Engineer: The target is a carboxypeptidase regulatory-like domain-containing protein from Cytophagales.

Target sequence: MNTNPSVITGSVCTADKQPVAEARVYFVAGPVALPDITTLTDSAGKFSLSAPVDGTYQIGCTVDGFEPATASVAITKGENAQLEISLKR

Starting nanobody, numbered sequentially: QVQLVESGGGLVQPGGSLRLSCAASGFISSINLMAWFRQAPGKEREGVSWLNLRDDITTYVDSVKDRFTISRHNANNTVYLQMNMLKPEDTAIYYCAAIRLTPRGYPYGKETYWGQGTQVTVSS

Modelled complex:
């Protein structure tokens, strides 16, 4: 049954705020072993990932033509979290 | 190929402090994150702290927040972990890690380089 699922949502954009579609977004590190889950950003640069437990996650983002980037996000008390990733060409 | 050499571990009393160092060499210009991990006996290696090399943003797990500080010294490619108010549960082998994301390739999109580790023991 539904409890407090934790979702990391966010967007990937360029430094001048243009959305980046089809960027790969995935877990780099986290509080537990994580499955190989990679999602792609949509045409508005949006993505979501499911975080199985509370803790600190490192999120990676890669797409051809841009330098890879990472960002950190914490999940506390089962709450959802939001994240913006800015890519540099 | 990145080489990481940790130092600064040792035996310390509860409440004490230690400063760990991680000297990085080799092809380091493409590294995205530097990190400290630790592994206590019988437990899985766990992340402790991360330093984003692009913007110097630092991240900590809750159990060490406000006690540990990750930092770097650019001139000699060294990352530090200042550990204050040490507790017996901080006892572990501490590992420096360098993480490079790949633009394409691996299913996980990353490669991690590890140092050999340095022992930290907190005990009266």
């Amino acid at each position: 049954m539904n409890t407090n699922p934790s979702v990391i949502t966010g967007s990937v954009c360029t430094a001048d705020k243009q959305p980046v579609a089809e960027a790969r977004v995935y877990f780099v590190a986290g509080p537990v072993a994580l499955p190989d889950i990679t999602t792609l950003t949509d045409s508005a640069g949006k993505f979501s990932l499911s975080a199985p437990v509370d803790g600190t996650y490192q999120i990676g983002c890669t797409v051809d033509g841009f330098e890879p980037a990472t960002a950190s996000v914490a999940i506390t008390k089962g709450e959802n979290a939001q994240l913006e990733i800015s890519l540099k060409r | 190929q990145v080489q990481l050499v940790e130092s600064g571990g040792g035996l310390v009393q509860p409440g004490g402090s230690l400063r760990l160092s991680c000297a990085a060499s080799g092809f380091i210009s493409s590294i995205n994150l530097m990190a400290w991990f630790r592994q206590a006996p019988g437990k899985e290696r766990e992340g402790v702290s991360w330093l984003n090399l692009r913007d110097d943003i630092t991240t900590y797990v809750d159990s060490v927040k406000d006690r540990f500080t990750i930092s770097r010294h650019n001139a000699n490619n060294t990352v530090y972990l200042q550990m204050n108010m040490l507790k017996p549960e901080d006892t572990a082998i501490y590992y420096c890690a360098a993480i490079r994301l790949t633009p394409r390739g691996y299913p996980y999109g990353k490669e991690t380089y590890w140092g050999q580790g340095t022992q930290v023991t907190v005990s009266s």

Analyst: Every structure and effect on binding here is a computed prediction, not a measurement.

Engineer: The first step is P107→V, in the binder's CDR3. I need predicted binding at least as good as the starting design's. Does it clear that bar?

Analyst: No, it falls short, so P107 stays. The proline has no consistent contact with the target, yet with valine the complex cannot be placed reliably. Proline restricts the backbone, so it may help by shaping the loop.

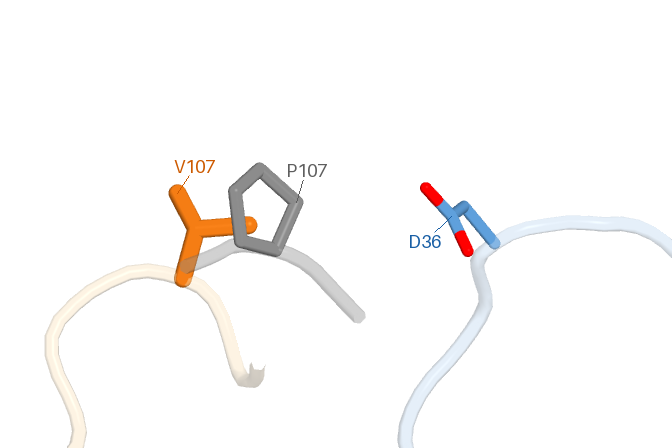
Binder substitution P107→V near target D36, with the old side chain gray, the new one orange and target residues blue. These views use one predicted model apiece and draw its polar contacts as dashes; a bond that most other predictions lack is treated as absent in the text.

Engineer: With Y108→M, next along CDR3, is the binder predicted to bind less or more avidly?

Analyst: About equally. The tyrosine only grazes target D36, while the flexible methionine rests against both Y26 and D36. Elsewhere, binder T59 loses its hydrogen bond to target S72, binder L101 leaves target A69, and binder R104 loses its salt bridge to target D64. Gains and losses may cancel, and Y108 stays.

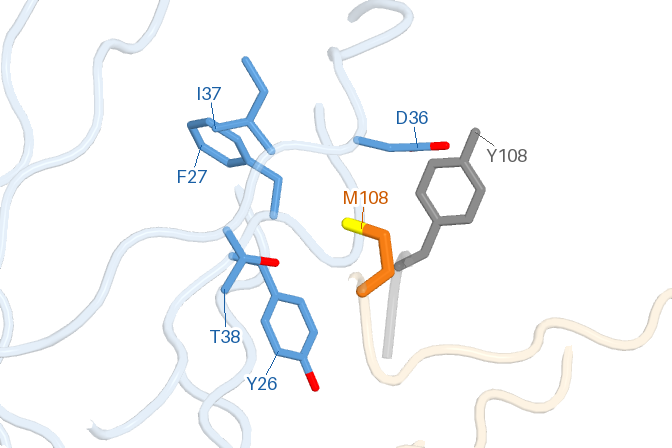
Y108→M beside target Y26, F27, D36 and T38.

Engineer: Is I57→S in CDR2, together with Y106→P and T112→I in CDR3, likely to strengthen binding?

Analyst: Yes, the prediction improves, and this becomes the running best. None of the old residues holds a steady contact, nor does the new serine. P106, however, sits against target Y26 and D36, and I112 brushes target V28. Binder P103 gains a backbone hydrogen bond to target T62 and contact with D64. Binder L101 trades target A69 and T70 for V28, and the R104 salt bridge goes. A compact proline against an aromatic ring is a plausible benefit, but no single substitution can take the credit.

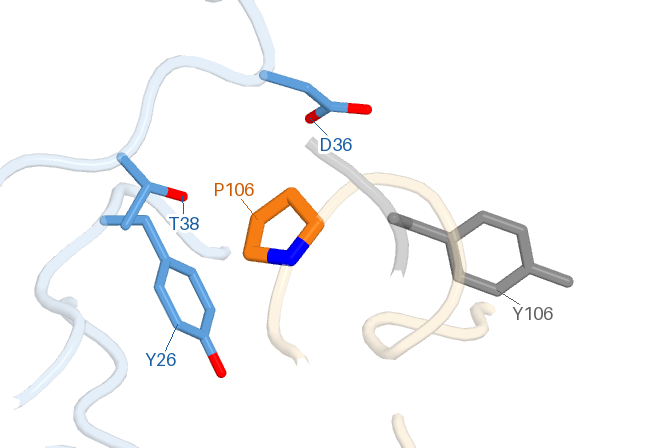
Y106→P near target Y26, D36 and T38, with the old binder laid onto the new pose.

Engineer: Does L101→I, in CDR3, improve predicted binding, or is it a liability?

Analyst: It's a liability, and leucine stays. Leucine lies against target Y26, V28, T62 and P68. Isoleucine keeps V28 and P68 and reaches T70, but gives up Y26 and T62. Binder K110 also loses its salt bridge to target D36, though it gains contact with V28. Isoleucine is similarly hydrophobic but branches closer to the backbone, so shape seems to matter here.

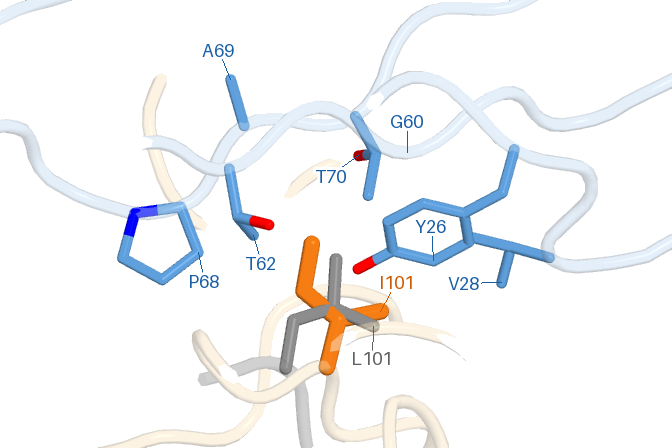
L101→I among target Y26, V28, T62, P68 and T70.

Engineer: How does N32→T, in CDR1, fare in the predictions against the running best?

Analyst: It fares better and is carried forward. Asparagine just skims target P68, whereas threonine lightly touches P68, A69 and T70. Binder T102 also gains a backbone hydrogen bond to target T62. The direct contacts are faint, so the compact threonine may work by helping neighboring CDR3 settle.

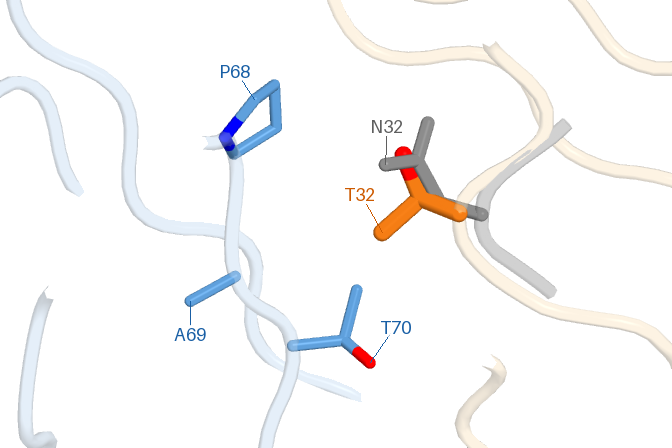
N32→T beside target P68, A69 and T70.

Engineer: Up, down or flat: what does T32→H, with I99→P and G105→V in CDR3, do to predicted binding?

Analyst: Sharply down, with no dependable pose, so none is kept. In the running best, T32 skims target P68 to T70, I99 rests on target V28, and G105 brushes target R24, Y26 and T62. Histidine and valine add bulk where small residues sat, and proline removes a backbone hydrogen-bond donor. Any of these could be responsible.

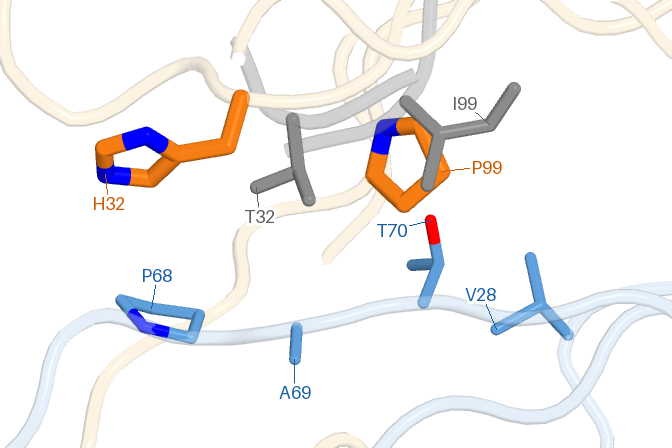
T32→H and I99→P near target V28, P68, A69 and T70.

Engineer: Take W50→T in CDR2, with L101→D and T102→Y in CDR3. Is that expected to at least match the running best?

Analyst: No, it falls far short and is dropped. W50 lies against target Q58, L101 against target Y26, V28 and P68, and T102 bonds through its backbone to target T62. The variant has no trustworthy pose to compare. Losing the large ring and putting a charge on a hydrophobic patch could both hurt, but this step cannot separate them.

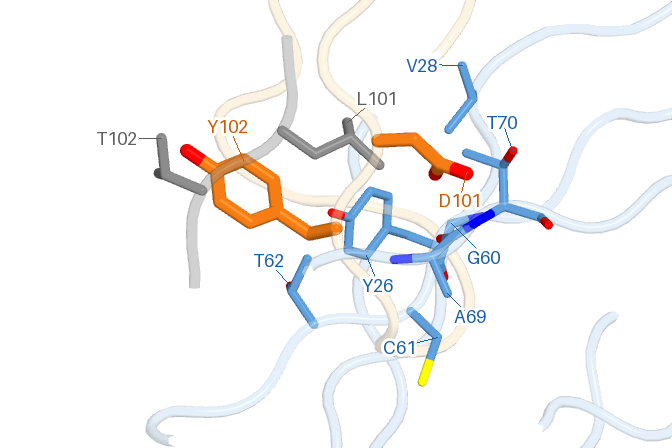
L101→D and T102→Y near target Y26, V28, T62 and T70, with the variant laid onto the earlier pose.

Engineer: With W50→S, L101→M and, also in CDR3, R104→W, is modelled binding less or more avid?

Analyst: Much less avid, and the running best stands. No convincing pose emerges, so I can only say what is at stake: W50 on target Q58, L101 on its hydrophobic patch, and R104's backbone hydrogen bond to target R24. Methionine keeps the nonpolar character, but its own effect is hidden by the more drastic substitutions beside it.

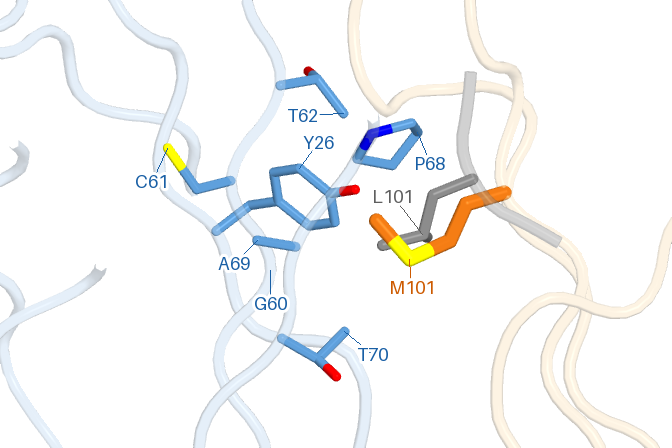
L101→M among target Y26, T62, P68 and T70.

Engineer: Is W50→T on its own likely to strengthen binding?

Analyst: No, it is predicted to weaken it greatly, so tryptophan stays. Threonine still touches target Q58, and binder F37 picks up target A29. But binder L33 leaves Q58, and binder N52 and R54 lose their hydrogen bonds to the backbone of target T70 and S86, respectively. I infer that the broad indole ring supports the surrounding contacts. This substitution alone could account for the poor result of the earlier combination containing it.

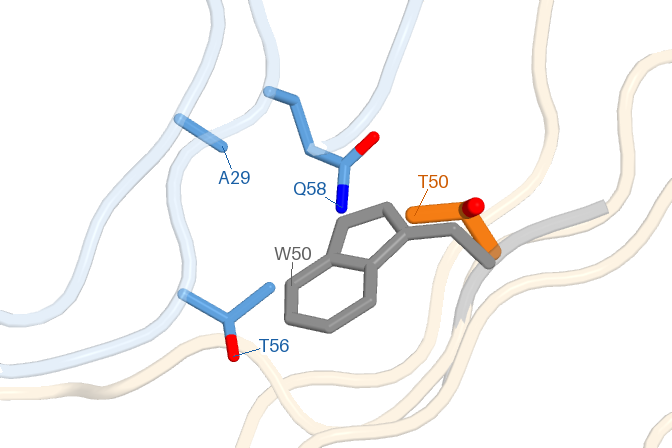
W50→T facing target A29, T56 and Q58.

Engineer: Are L101→E, T102→F and G109→P, all in CDR3, a predicted improvement or a liability?

Analyst: A liability, and they are not kept. Glutamate hydrogen-bonds to target Y26 and T70 and retains P68, but loses leucine's contact with V28. F102 preserves the backbone bond to target T62, and P109 presses on target Y26, which glycine only grazed.

The pose also shifts. Binder T32 bonds to target T70 and binder L33 meets target V28, while binder N52 swaps a bond to T70 for one to Q58. Binder W50 comes off target Q58, and binder R54 off target S86. The new contacts apparently do not repay the displaced ones.

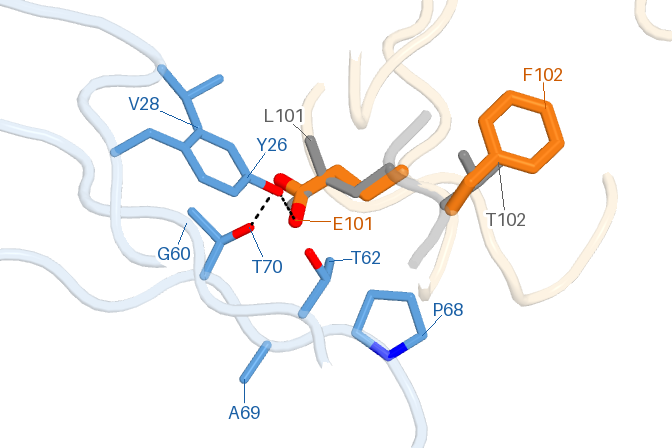
L101→E and T102→F near target Y26, V28, T62, P68 and T70.

Engineer: How does L33→G in CDR1, with I99→D and L101→V, compare in the predictions?

Analyst: It fares far worse, yields no credible pose and is set aside. L33 normally covers target Q58, I99 covers V28, and L101 spans Y26, V28 and P68. Glycine removes a side chain, aspartate brings charge to a nonpolar spot, and valine shortens the reach. The combined loss of hydrophobic surface is a likely cause.

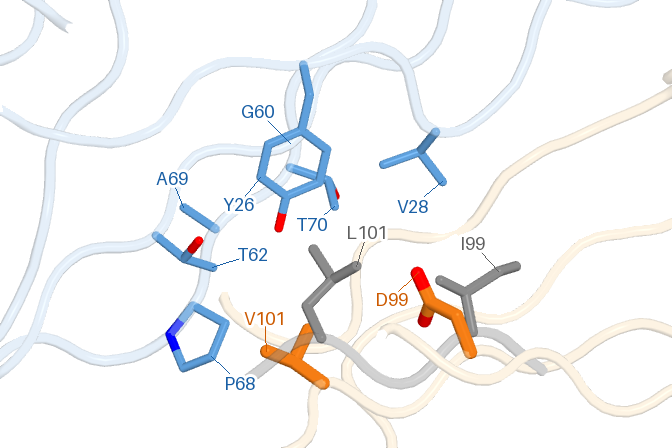
L101→V and I99→D near target Y26, V28 and P68, with the variant laid onto the earlier pose.

Engineer: Does predicted binding go up, down or stay flat with W50→Y, R104→W and G105→T?

Analyst: Down by a lot, so nothing changes. Tyrosine keeps target Q58 and adds A29. However, W104 merely brushes target R24, where arginine made a backbone hydrogen bond, and T105 loses glycine's light touch on target Y26 and T62. Binder T102 loses its bond to target T62, and binder P103 leaves target D64. Binder L101 moves from target V28 to A69 and T70, and binder G109 gains a backbone bond to target Y26. The added bulk may unseat CDR3, so tyrosine cannot be judged separately.

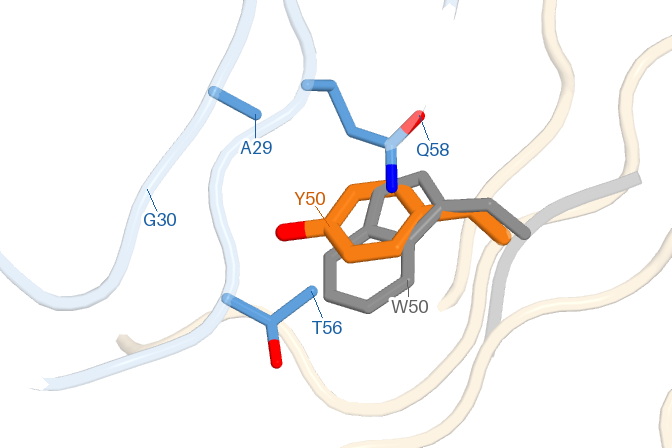
W50→Y beside target A29, T56 and Q58.

Engineer: Is L33→R, with W50→Y and G105→R, predicted to meet the bar of the running best?

Analyst: No, it misses widely and is discarded, with its placement left uncertain. The original L33 and W50 share target Q58, while G105 sits close to target R24. A long, charged arginine might disrupt the packing at Q58, and another might crowd or repel R24, though neither idea is isolated here.

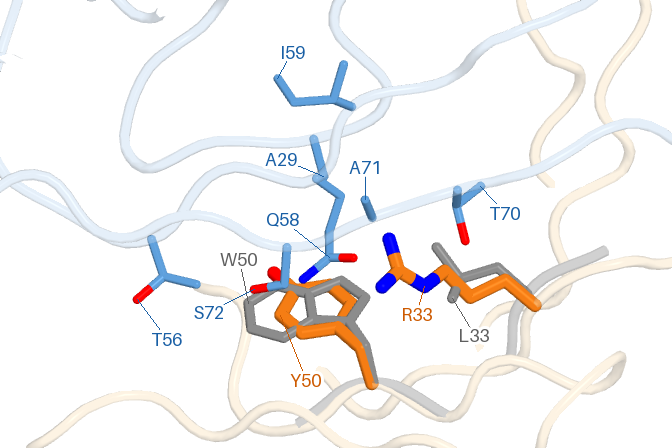
W50→Y and L33→R near target A29, Q58 and T70, with the variant laid onto the earlier pose.

Engineer: What about N52→L and R54→D in CDR2, with K110→Y in CDR3: less or more avid in the model?

Analyst: Far less avid, without a reliable pose, so the originals remain. N52 hydrogen-bonds to target T70, including its backbone, which leucine's side chain cannot do. R54 rests on target A69 and bonds to the backbone of S86, whereas aspartate is shorter and oppositely charged. K110 lies along target Y26, bonds to the backbone of F27 and forms a salt bridge with D36, for which tyrosine lacks the charge. Polar anchors are probably lost in both loops.

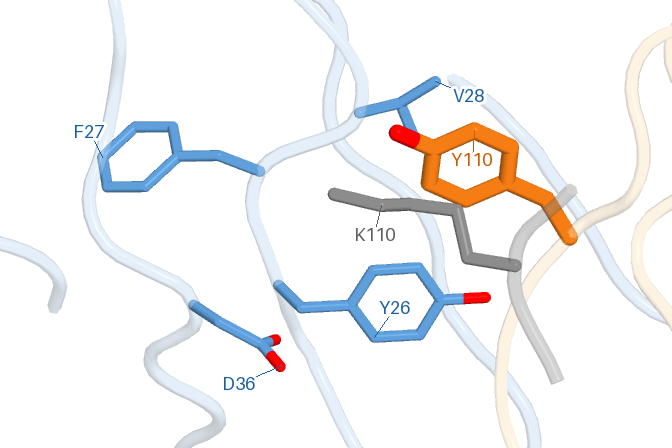
K110→Y among target Y26, F27, V28 and D36.

Engineer: Are T32→L, N52→L and, in CDR2, T59→Q likely to strengthen binding?

Analyst: No, the prediction is much weaker, and they are left behind. T32 fits lightly beside target P68 to T70, N52 bonds to T70, and T59 both touches and hydrogen-bonds to target S72. No firm pose shows what replaces these contacts. Short polar residues may suit this stretch of target strand, although N52→L never appears alone.

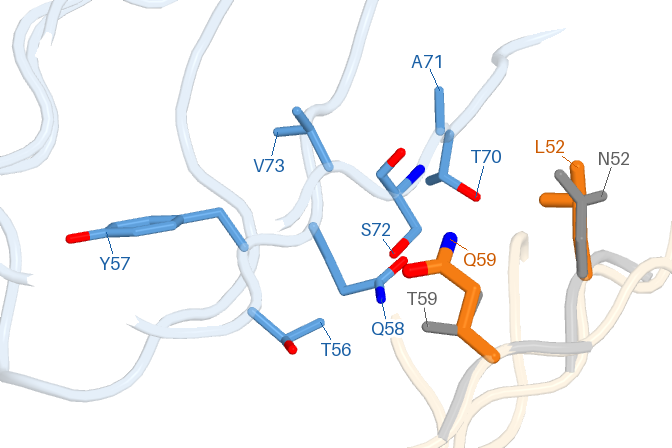
T59→Q and N52→L near target Q58, T70 and S72, with the variant laid onto the earlier pose.

Engineer: Is I99→R by itself expected to improve binding, or to be a liability?

Analyst: A severe liability, so isoleucine stays. It makes a hydrophobic contact with target V28, and with arginine the complex no longer settles into a believable pose. The position seems to need a nonpolar side chain that fits against valine, consistent with the poor combinations containing aspartate or proline there.

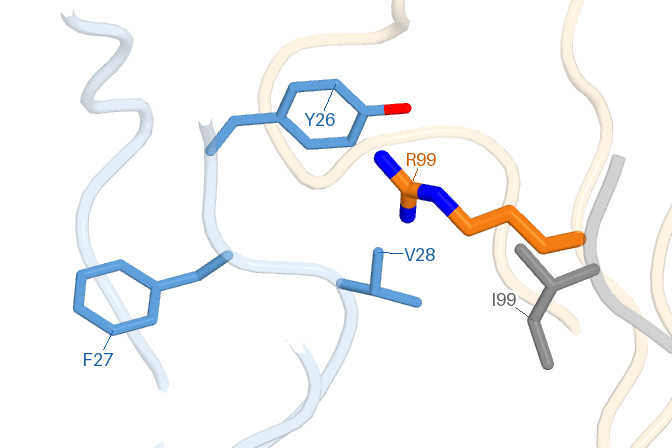
I99→R near target Y26, F27 and V28.

Engineer: How does I112→L, in CDR3, fare against the running best?

Analyst: About equally in the predictions, and I112 is retained. Isoleucine only grazes target V28, and leucine has no steady contact. Binder T102's bond to target T62 and binder K110's packing on target Y26 also drop out, and the contacts don't explain why that costs so little. This peripheral position appears to accept either side chain.

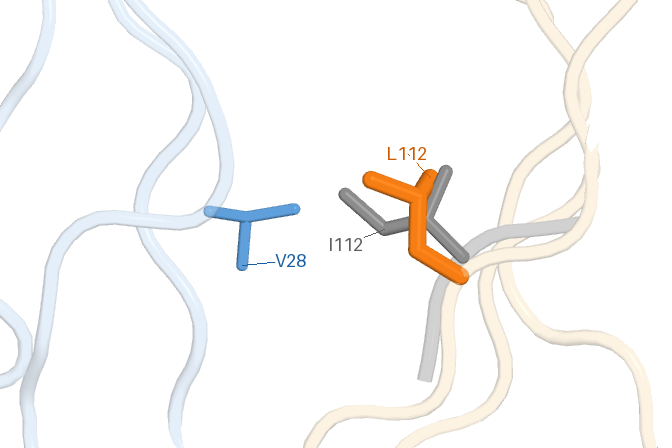
I112→L beside target V28.

Engineer: Which design is best overall?

Analyst: The one carrying N32→T, I57→S, Y106→P and T112→I. Its predicted binding is far better than the start's, with moderate confidence in the interface.

Final sequence: QVQLVESGGGLVQPGGSLRLSCAASGFISSITLMAWFRQAPGKEREGVSWLNLRDDSTTYVDSVKDRFTISRHNANNTVYLQMNMLKPEDTAIYYCAAIRLTPRGPPYGKEIYWGQGTQVTVSS

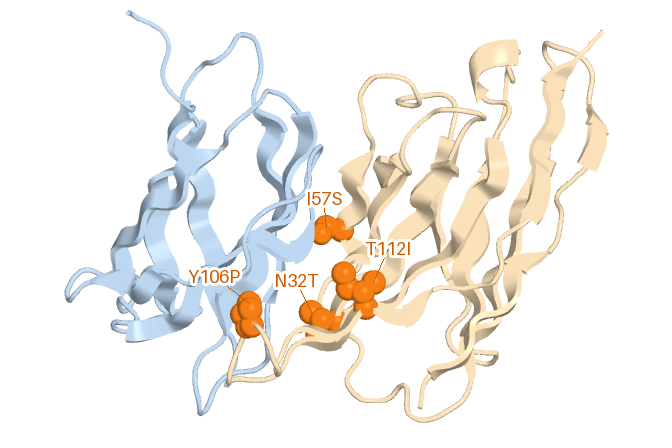
The whole final complex, with the target pale blue, the binder pale orange and side chains that differ from the start as orange spheres.

Engineer: What does this target want from a binder?

Analyst: The predictions favor hydrophobic cover of target Y26, V28 and P68, supplied by binder I99 and L101, with leucine preferred to isoleucine at 101. They favor the large W50, beside L33, over target Q58, and a compact threonine at binder position 32.

Around that core, the best model has binder N52, R54 and T59 hydrogen-bonding to target T70, S86 and S72, respectively. The backbone of binder residues 102 to 104 meets target T62 and R24, while binder P106 and the positively charged K110 engage target Y26 and D36. Support for these comes from contacts and combined substitutions, so each is less certain individually.

The predictions argue most clearly against shrinking W50 to threonine or putting arginine at 99, and also against replacing P107 with valine. More tentatively, they disfavor charge at 101, bulk at 32 or 105, and nonpolar replacements for the polar anchors.